User: The target is an ASCH domain-containing protein from Halobacteria, possibly just one domain of it. What site does the starting nanobody cover?

Target: MSDNEHREIKFADELVAPLLDGEKEATVRYDGFRGVGVGDTLLGTTTDGTPFAELEITRTATVLAVEAHDVIEVFGAKYSSTCPEDVIKSLNKHYDESIGPGTTVQVLVYEVQNRLDTNY

Starting binder: QVQLQESGGGLVQAGGSLRLSCAASGNSGSFRFMGWYRQAPGKEREFVAGIRRDGSTYYADSVKGRFTISRDNAKNTVYLQMNSLKPEDTAVYYCAVIGPRGYVSPGNLRYWGQGTQVTVSS

A model of the two together, with the target as the first chain:
Amino acid sequence: MSDNEHREIKFADELVAPLLDGEKEATVRYDGFRGVGVGDTLLGTTTDGTPFAELEITRTATVLAVEAHDVIEVFGAKYSSTCPEDVIKSLNKHYDESIGPGTTVQVLVYEVQNRLDTNY
Amino acid sequence: QVQLQESGGGLVQAGGSLRLSCAASGNSGSFRFMGWYRQAPGKEREFVAGIRRDGSTYYADSVKGRFTISRDNAKNTVYLQMNSLKPEDTAVYYCAVIGPRGYVSPGNLRYWGQGTQVTVSS
């Protein structure tokens, strides 16, 4: 575990189950995931850093925050947000930055490659 | 395959108004997101305003209250009414669209117009 070469990606604990069930297939990130490409594997972790899955990136895009929801829909991925405002609110909640409609963000679409948890 | 045609740019005095139009063709469906972007000399292209198929609108803080975006879904046309123009609004204005599904490739999430110049003199 300490020599895991996969980049970690943290999820709120309540999102782990829908992610593992295939009901959440995308995420929007403000920082830290530039250079992640299709075919990369990321290690999904809970808020305390506990690994729960290896996630293969199937699509990625660098877009504006206002565009992210509609890009996810064009990719055909399941996502929890229903509108651009929800995406922007979520980003502002998680980052100590002022995130507006014109802020550049990364859309990541993924599939669960391997489950690593015993409790989900 | 998707073609965008902007119109309505020009030279205007500060405090004046312009209305930009952008017609999209080459697709039978309605685009999910249509937007206006601008690029001033020496600056990066920036978001100005966007409108979704359902009519929801979004604005950069710098243009809120002055610019109004609207769309005609039957014509696949988006409009930008620009009021109270300032010299800082001087830029090439570009229209872009996202979607529909099936017209997006990995390298081409948006289809762009050629741009129209807006020049605001003081």

Reply: The site is largely helical, with the target's acidic E67, D70, E73 and E85 among nonpolar V66, V71, V74, F75 and P84. Structures and outcomes alike come from computation, not measurement. Numbering is sequential along each chain, without an antibody scheme.

User: What does L109Y+R110K do in the binder's CDR3?

Reply: The pair ranks better and becomes the baseline, the best design so far. Y109 keeps leucine's contacts with target V71 and F75, reaches A61 and V63, and hydrogen-bonds to the T62 backbone. K110 retains arginine's salt bridge to target E67 but not its packing. Binder R32 also gains a salt bridge to target D70. Tyrosine's wider reach may help, but neither replacement is isolated.

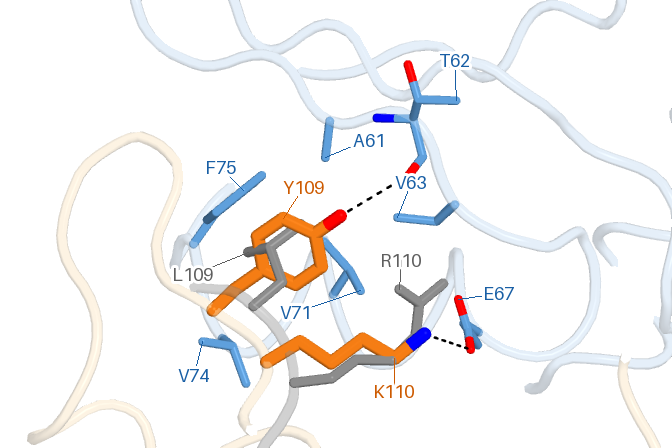
L109Y+R110K, with old side chains gray, new ones orange, and target residues including T62, E67 and F75 blue. Here and below, any dashes link polar atoms that lie close in one sampled model; only those that persist from model to model count as bonds in the text.

User: What about R52Y in CDR2?

Reply: It ranks far worse. Tyrosine still lies against target P84 and adds packing and a backbone hydrogen bond at V66, but arginine's salt bridge to D70 disappears. The new contacts apparently cannot make up for leaving that acid.

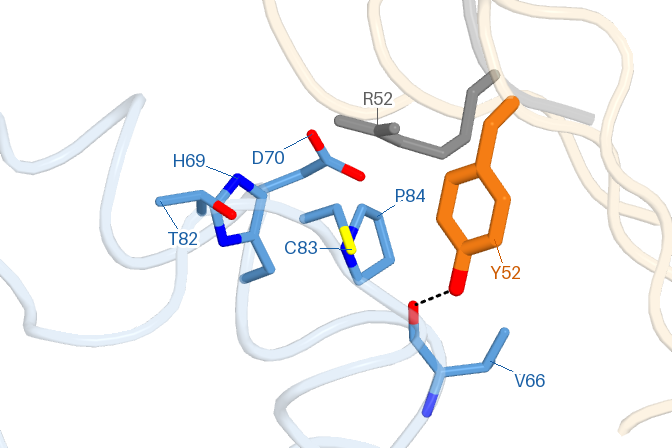
R52Y beside target V66, D70 and P84.

User: And F33N in CDR1?

Reply: This is expected to hurt greatly. Phenylalanine covers target V66, E67 and D70, which the smaller, polar asparagine only grazes. Binder R32, Y37 and F47 lose contacts too, suggesting that the ring helps seat the surrounding interface.

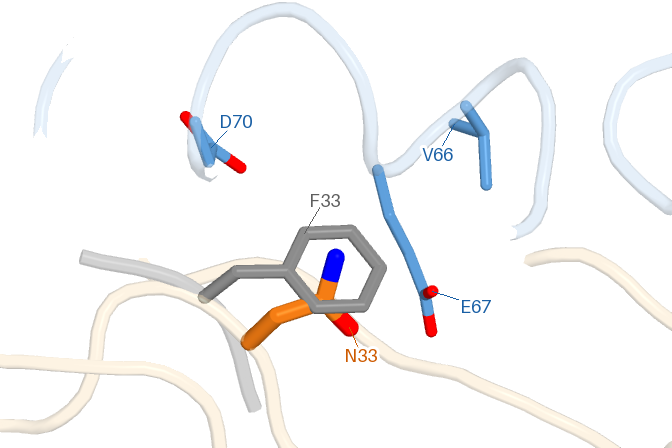
F33N with target V66, E67 and D70.

User: How does K110Y fare?

Reply: It underperforms in silico. Tyrosine rests against target E67 and hydrogen-bonds to it, but a neutral side chain cannot supply lysine's salt bridge, which probably matters more.

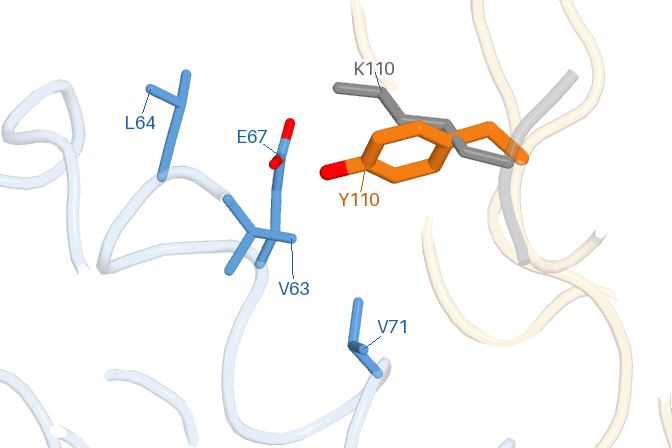
K110Y near target L64, E67 and V71.

User: What happens with R52H+I98N, spanning CDR2 and CDR3?

Reply: The trial ranks far worse. In the baseline, R52 pairs with target D70, while I98 sits against E67, D70 and V71. The variant has no reliably predicted placement, so its contacts are unknown, and neither replacement can be blamed alone.

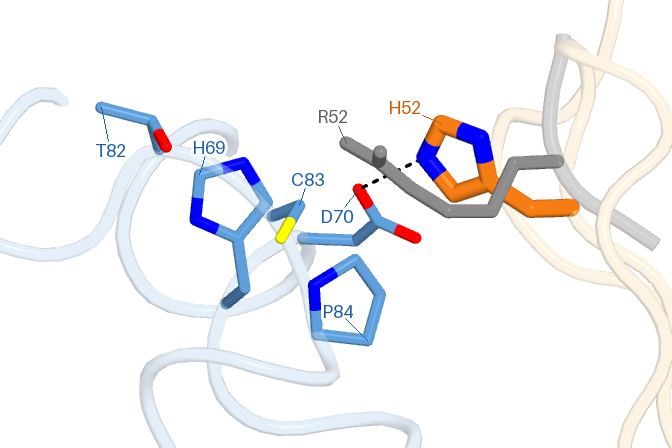
R52H beside target D70, C83 and P84.

User: What does G107S do in CDR3?

Reply: The ranking is essentially unchanged, so the baseline keeps glycine. Neither residue touches the target consistently.

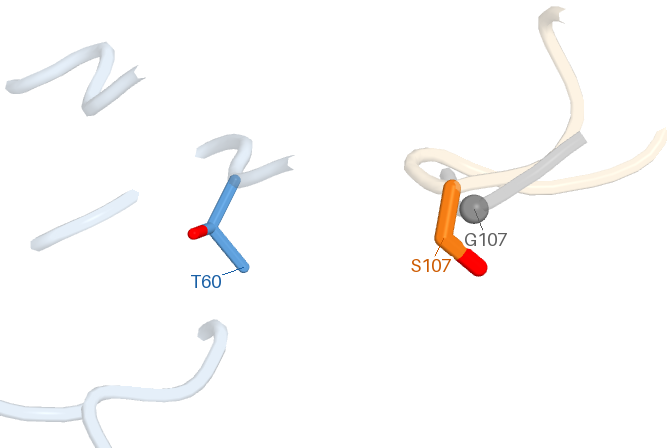
G107S with target T60.

User: And R32K+R101Y, in CDR1 and CDR3?

Reply: They rank about level with the baseline and are not kept. Lysine preserves packing against target D70 and E73, adds V74, and moves the salt bridge from D70 to E73. Binder R101 only brushes target V74 and G76, and tyrosine finds no lasting contact, so little seems gained or lost.

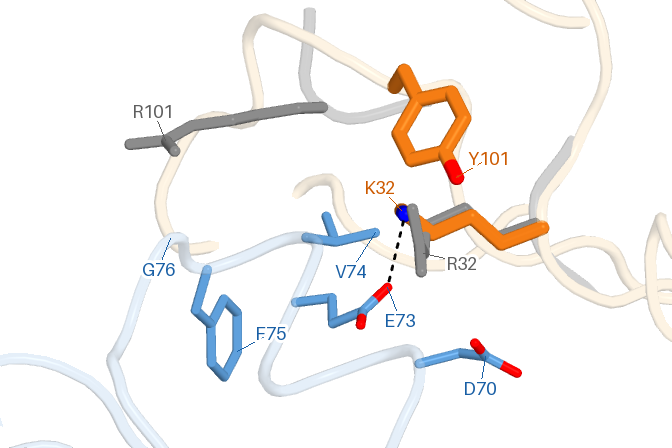
R32K+R101Y near target D70, E73, V74 and G76.

User: How about I98W?

Reply: It underperforms by a wide margin in silico. Tryptophan adds target V74 to isoleucine's contacts, but binder F33 loses its packing against target E67 and D70, and binder R32 loses its salt bridge. The bulky ring may displace these CDR1 residues.

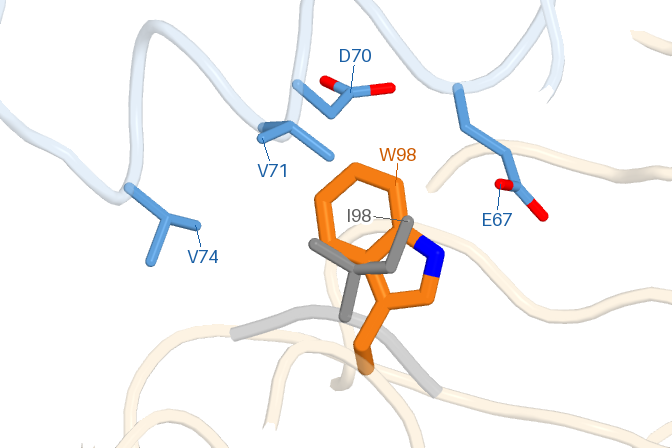
I98W with target E67, D70, V71 and V74.

User: What does Y58H do in CDR2?

Reply: It is expected to hurt. Histidine stays against target V66 and P84 but gives up tyrosine's packing and hydrogen bond with E85, plausibly because it is too short to reach.

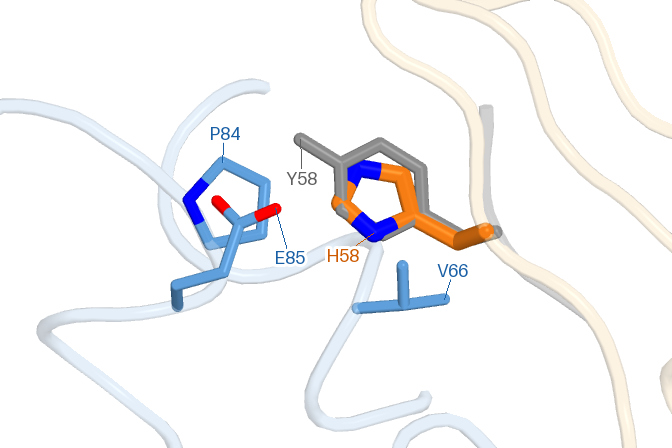
Y58H beside target V66, P84 and E85.

User: And K110F?

Reply: This ranks worse. Phenylalanine leans on target E67 where lysine forms a salt bridge. Together with K110Y, it suggests that positive charge suits this acid better than an aromatic ring does.

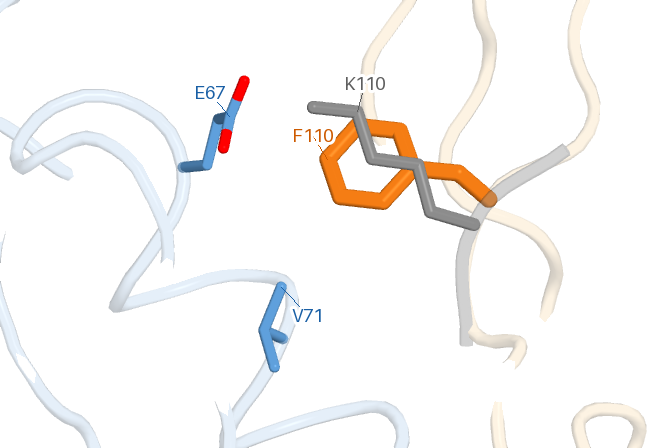
K110F with target E67 and V71.

User: How does R32D fare?

Reply: It outperforms the baseline in silico and is carried forward. The local contacts don't explain this: arginine's salt bridge to target D70 and its packing against D70 and E73 give way to a negative charge near D70, which would normally repel. Elsewhere, binder F33 loses packing with target E67, but binder P106 gains target R59 and F75, and binder R101 gains target G76. A closer fit of CDR3 may outweigh the cost.

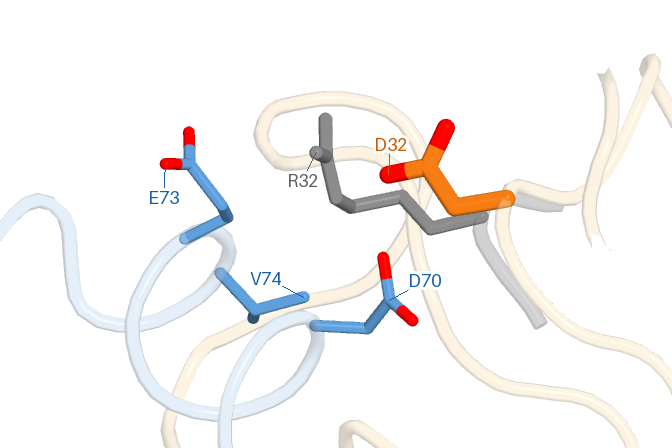
R32D near target D70, E73 and V74.

User: What about Y58G+G99Y, in CDR2 and CDR3?

Reply: Together they are expected to hurt severely. Glycine removes the side chain that meets target V66, P84 and E85, while tyrosine adds bulk where binder G99 skims target V74. Either could be costly, but the modelled complex is too uncertain to show new contacts.

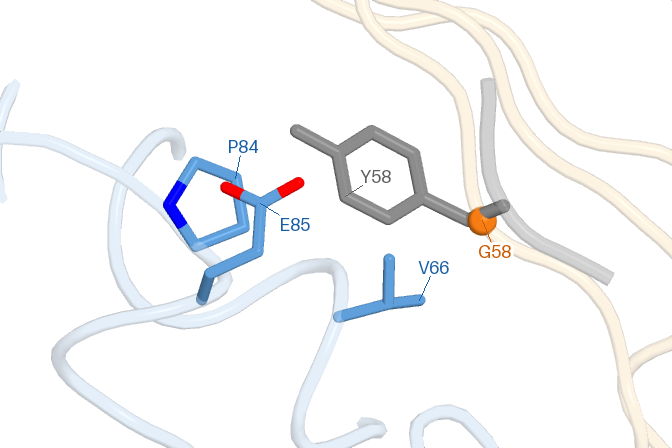
Y58G with target V66, P84 and E85.

User: What does R52H do alone?

Reply: It ranks better and joins the baseline. Arginine's salt bridge to target D70 and hydrogen bond to H69 give way to a histidine hydrogen bond to D70, with packing against C83 as well as P84. Neighbouring binder R53 now forms a salt bridge to target D70, so the compact ring may let both residues engage it. The earlier R52H+I98N result may therefore reflect I98N, although that baseline also differs at binder position 32.

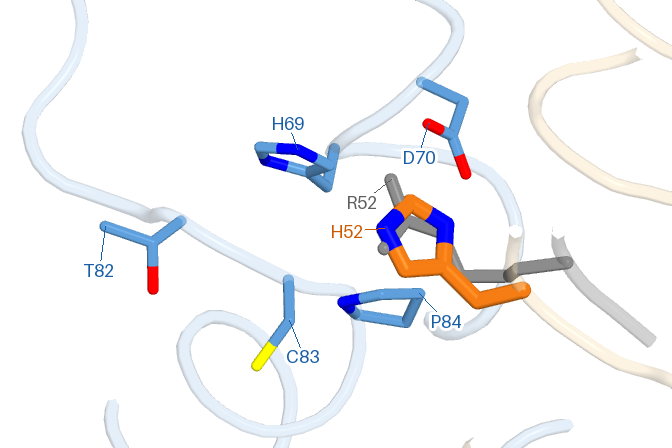
R52H near target H69, D70, C83 and P84.

User: And Y59W in CDR2?

Reply: It makes no appreciable difference in silico and is not adopted. Either ring hardly reaches target P101. Binder R53 loses its salt bridge to target D70, which cautions against giving that bridge too much credit.

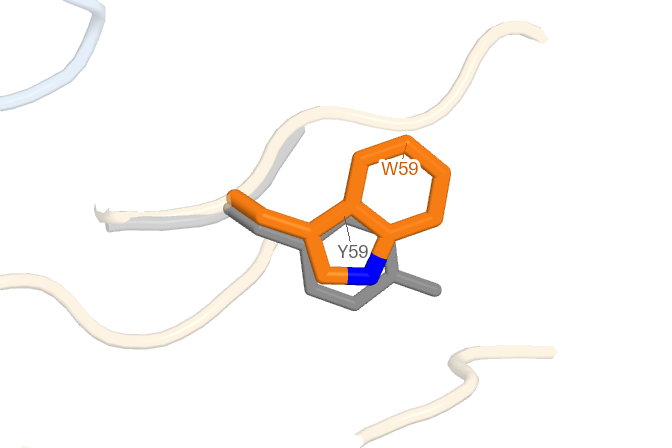
Y59W, with no target residue close enough to draw.

User: How does Y58W+G99N fare?

Reply: The pair ranks much worse. Tryptophan keeps target V66, P84 and P101 but loses tyrosine's packing against E85 and I88, and its hydrogen bond to E85 is no longer to the backbone. Binder N99, like glycine, scarcely meets target V74. Binder D32, R53 and R101 also lose contacts, and the trial cannot separate the two replacements.

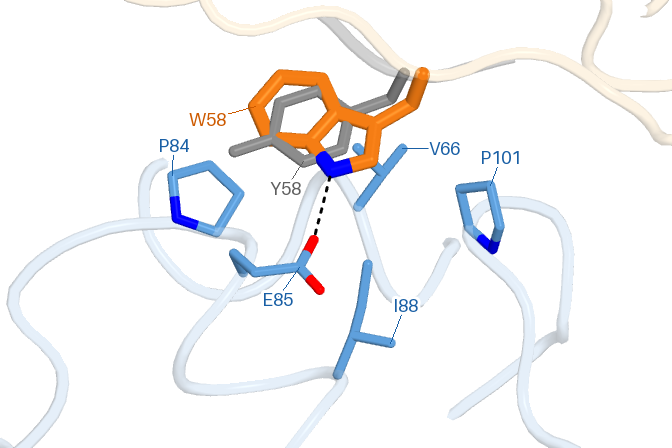
Y58W among target V66, P84, E85, I88 and P101.

User: What about H52K+R101N?

Reply: It underperforms heavily in silico. Lysine forms a salt bridge to target D70 and keeps P84 but drops histidine's C83 contact, while binder D32 and R53 lose their interactions with that acid. N101 still touches target V74, without arginine's backbone hydrogen bond there or its G76 contact. Either replacement could be responsible.

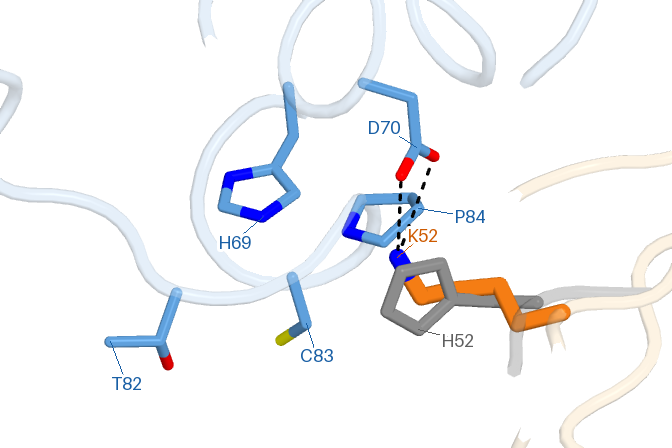
H52K beside target D70, C83 and P84.

User: And I98V?

Reply: Valine ranks worse. One carbon smaller, it keeps target D70 and V71 but no longer reaches E67. The binder also loses R53's salt bridge and R101's hydrogen bond. Considering I98W too, isoleucine seems to match the available space.

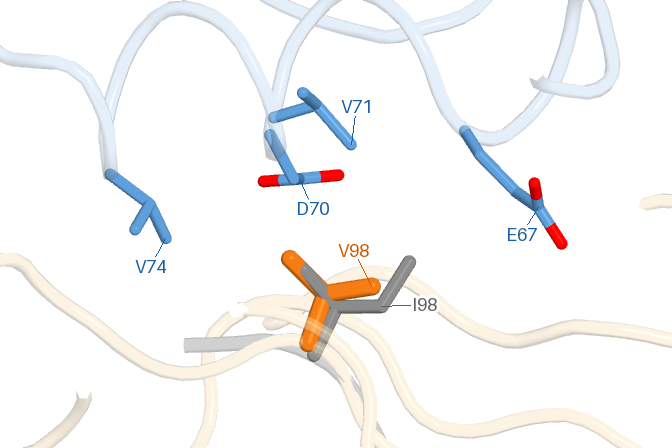
I98V with target E67, D70, V71 and V74.

User: Which design is best overall?

Reply: The one carrying R32D+R52H+L109Y+R110K ranks far better than the start, and its interface is predicted with confidence.

Final binder: QVQLQESGGGLVQAGGSLRLSCAASGNSGSFDFMGWYRQAPGKEREFVAGIHRDGSTYYADSVKGRFTISRDNAKNTVYLQMNSLKPEDTAVYYCAVIGPRGYVSPGNYKYWGQGTQVTVSS

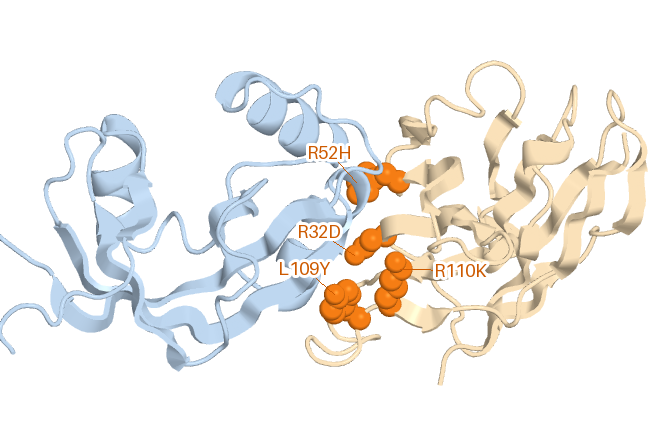
The final complex, with the target pale blue, the binder pale orange, and side chains that differ from the start as orange spheres.

User: What does this target want from a binder?

Reply: The predictions favor close nonpolar packing alongside well-placed partners for the target's acids. On the binder, that means aromatic F33 over target V66 and D70, medium-sized I98 against target E67, D70 and V71, and Y58 stretching from target V66 to E85. They also favor a positive charge at binder position 110 for target E67, and the compact, hydrogen-bonding H52 for target D70.

Binder Y109 covers the nonpolar patch around target V71 and F75, though its benefit is only seen together with K110. Binder D32 is preferred, perhaps for indirect reasons. Framework Y37 and F47 and CDR3 V104 and P106 also meet the target, but no trial varies them, while the replacements at binder positions 59 and 107 change little.

On the binder, the predictions argue against a small polar residue at 33, tyrosine at 52, shortening 58, enlarging or trimming 98, and neutral aromatics at 110. An added contact is best judged by what its neighbours gain or lose with it.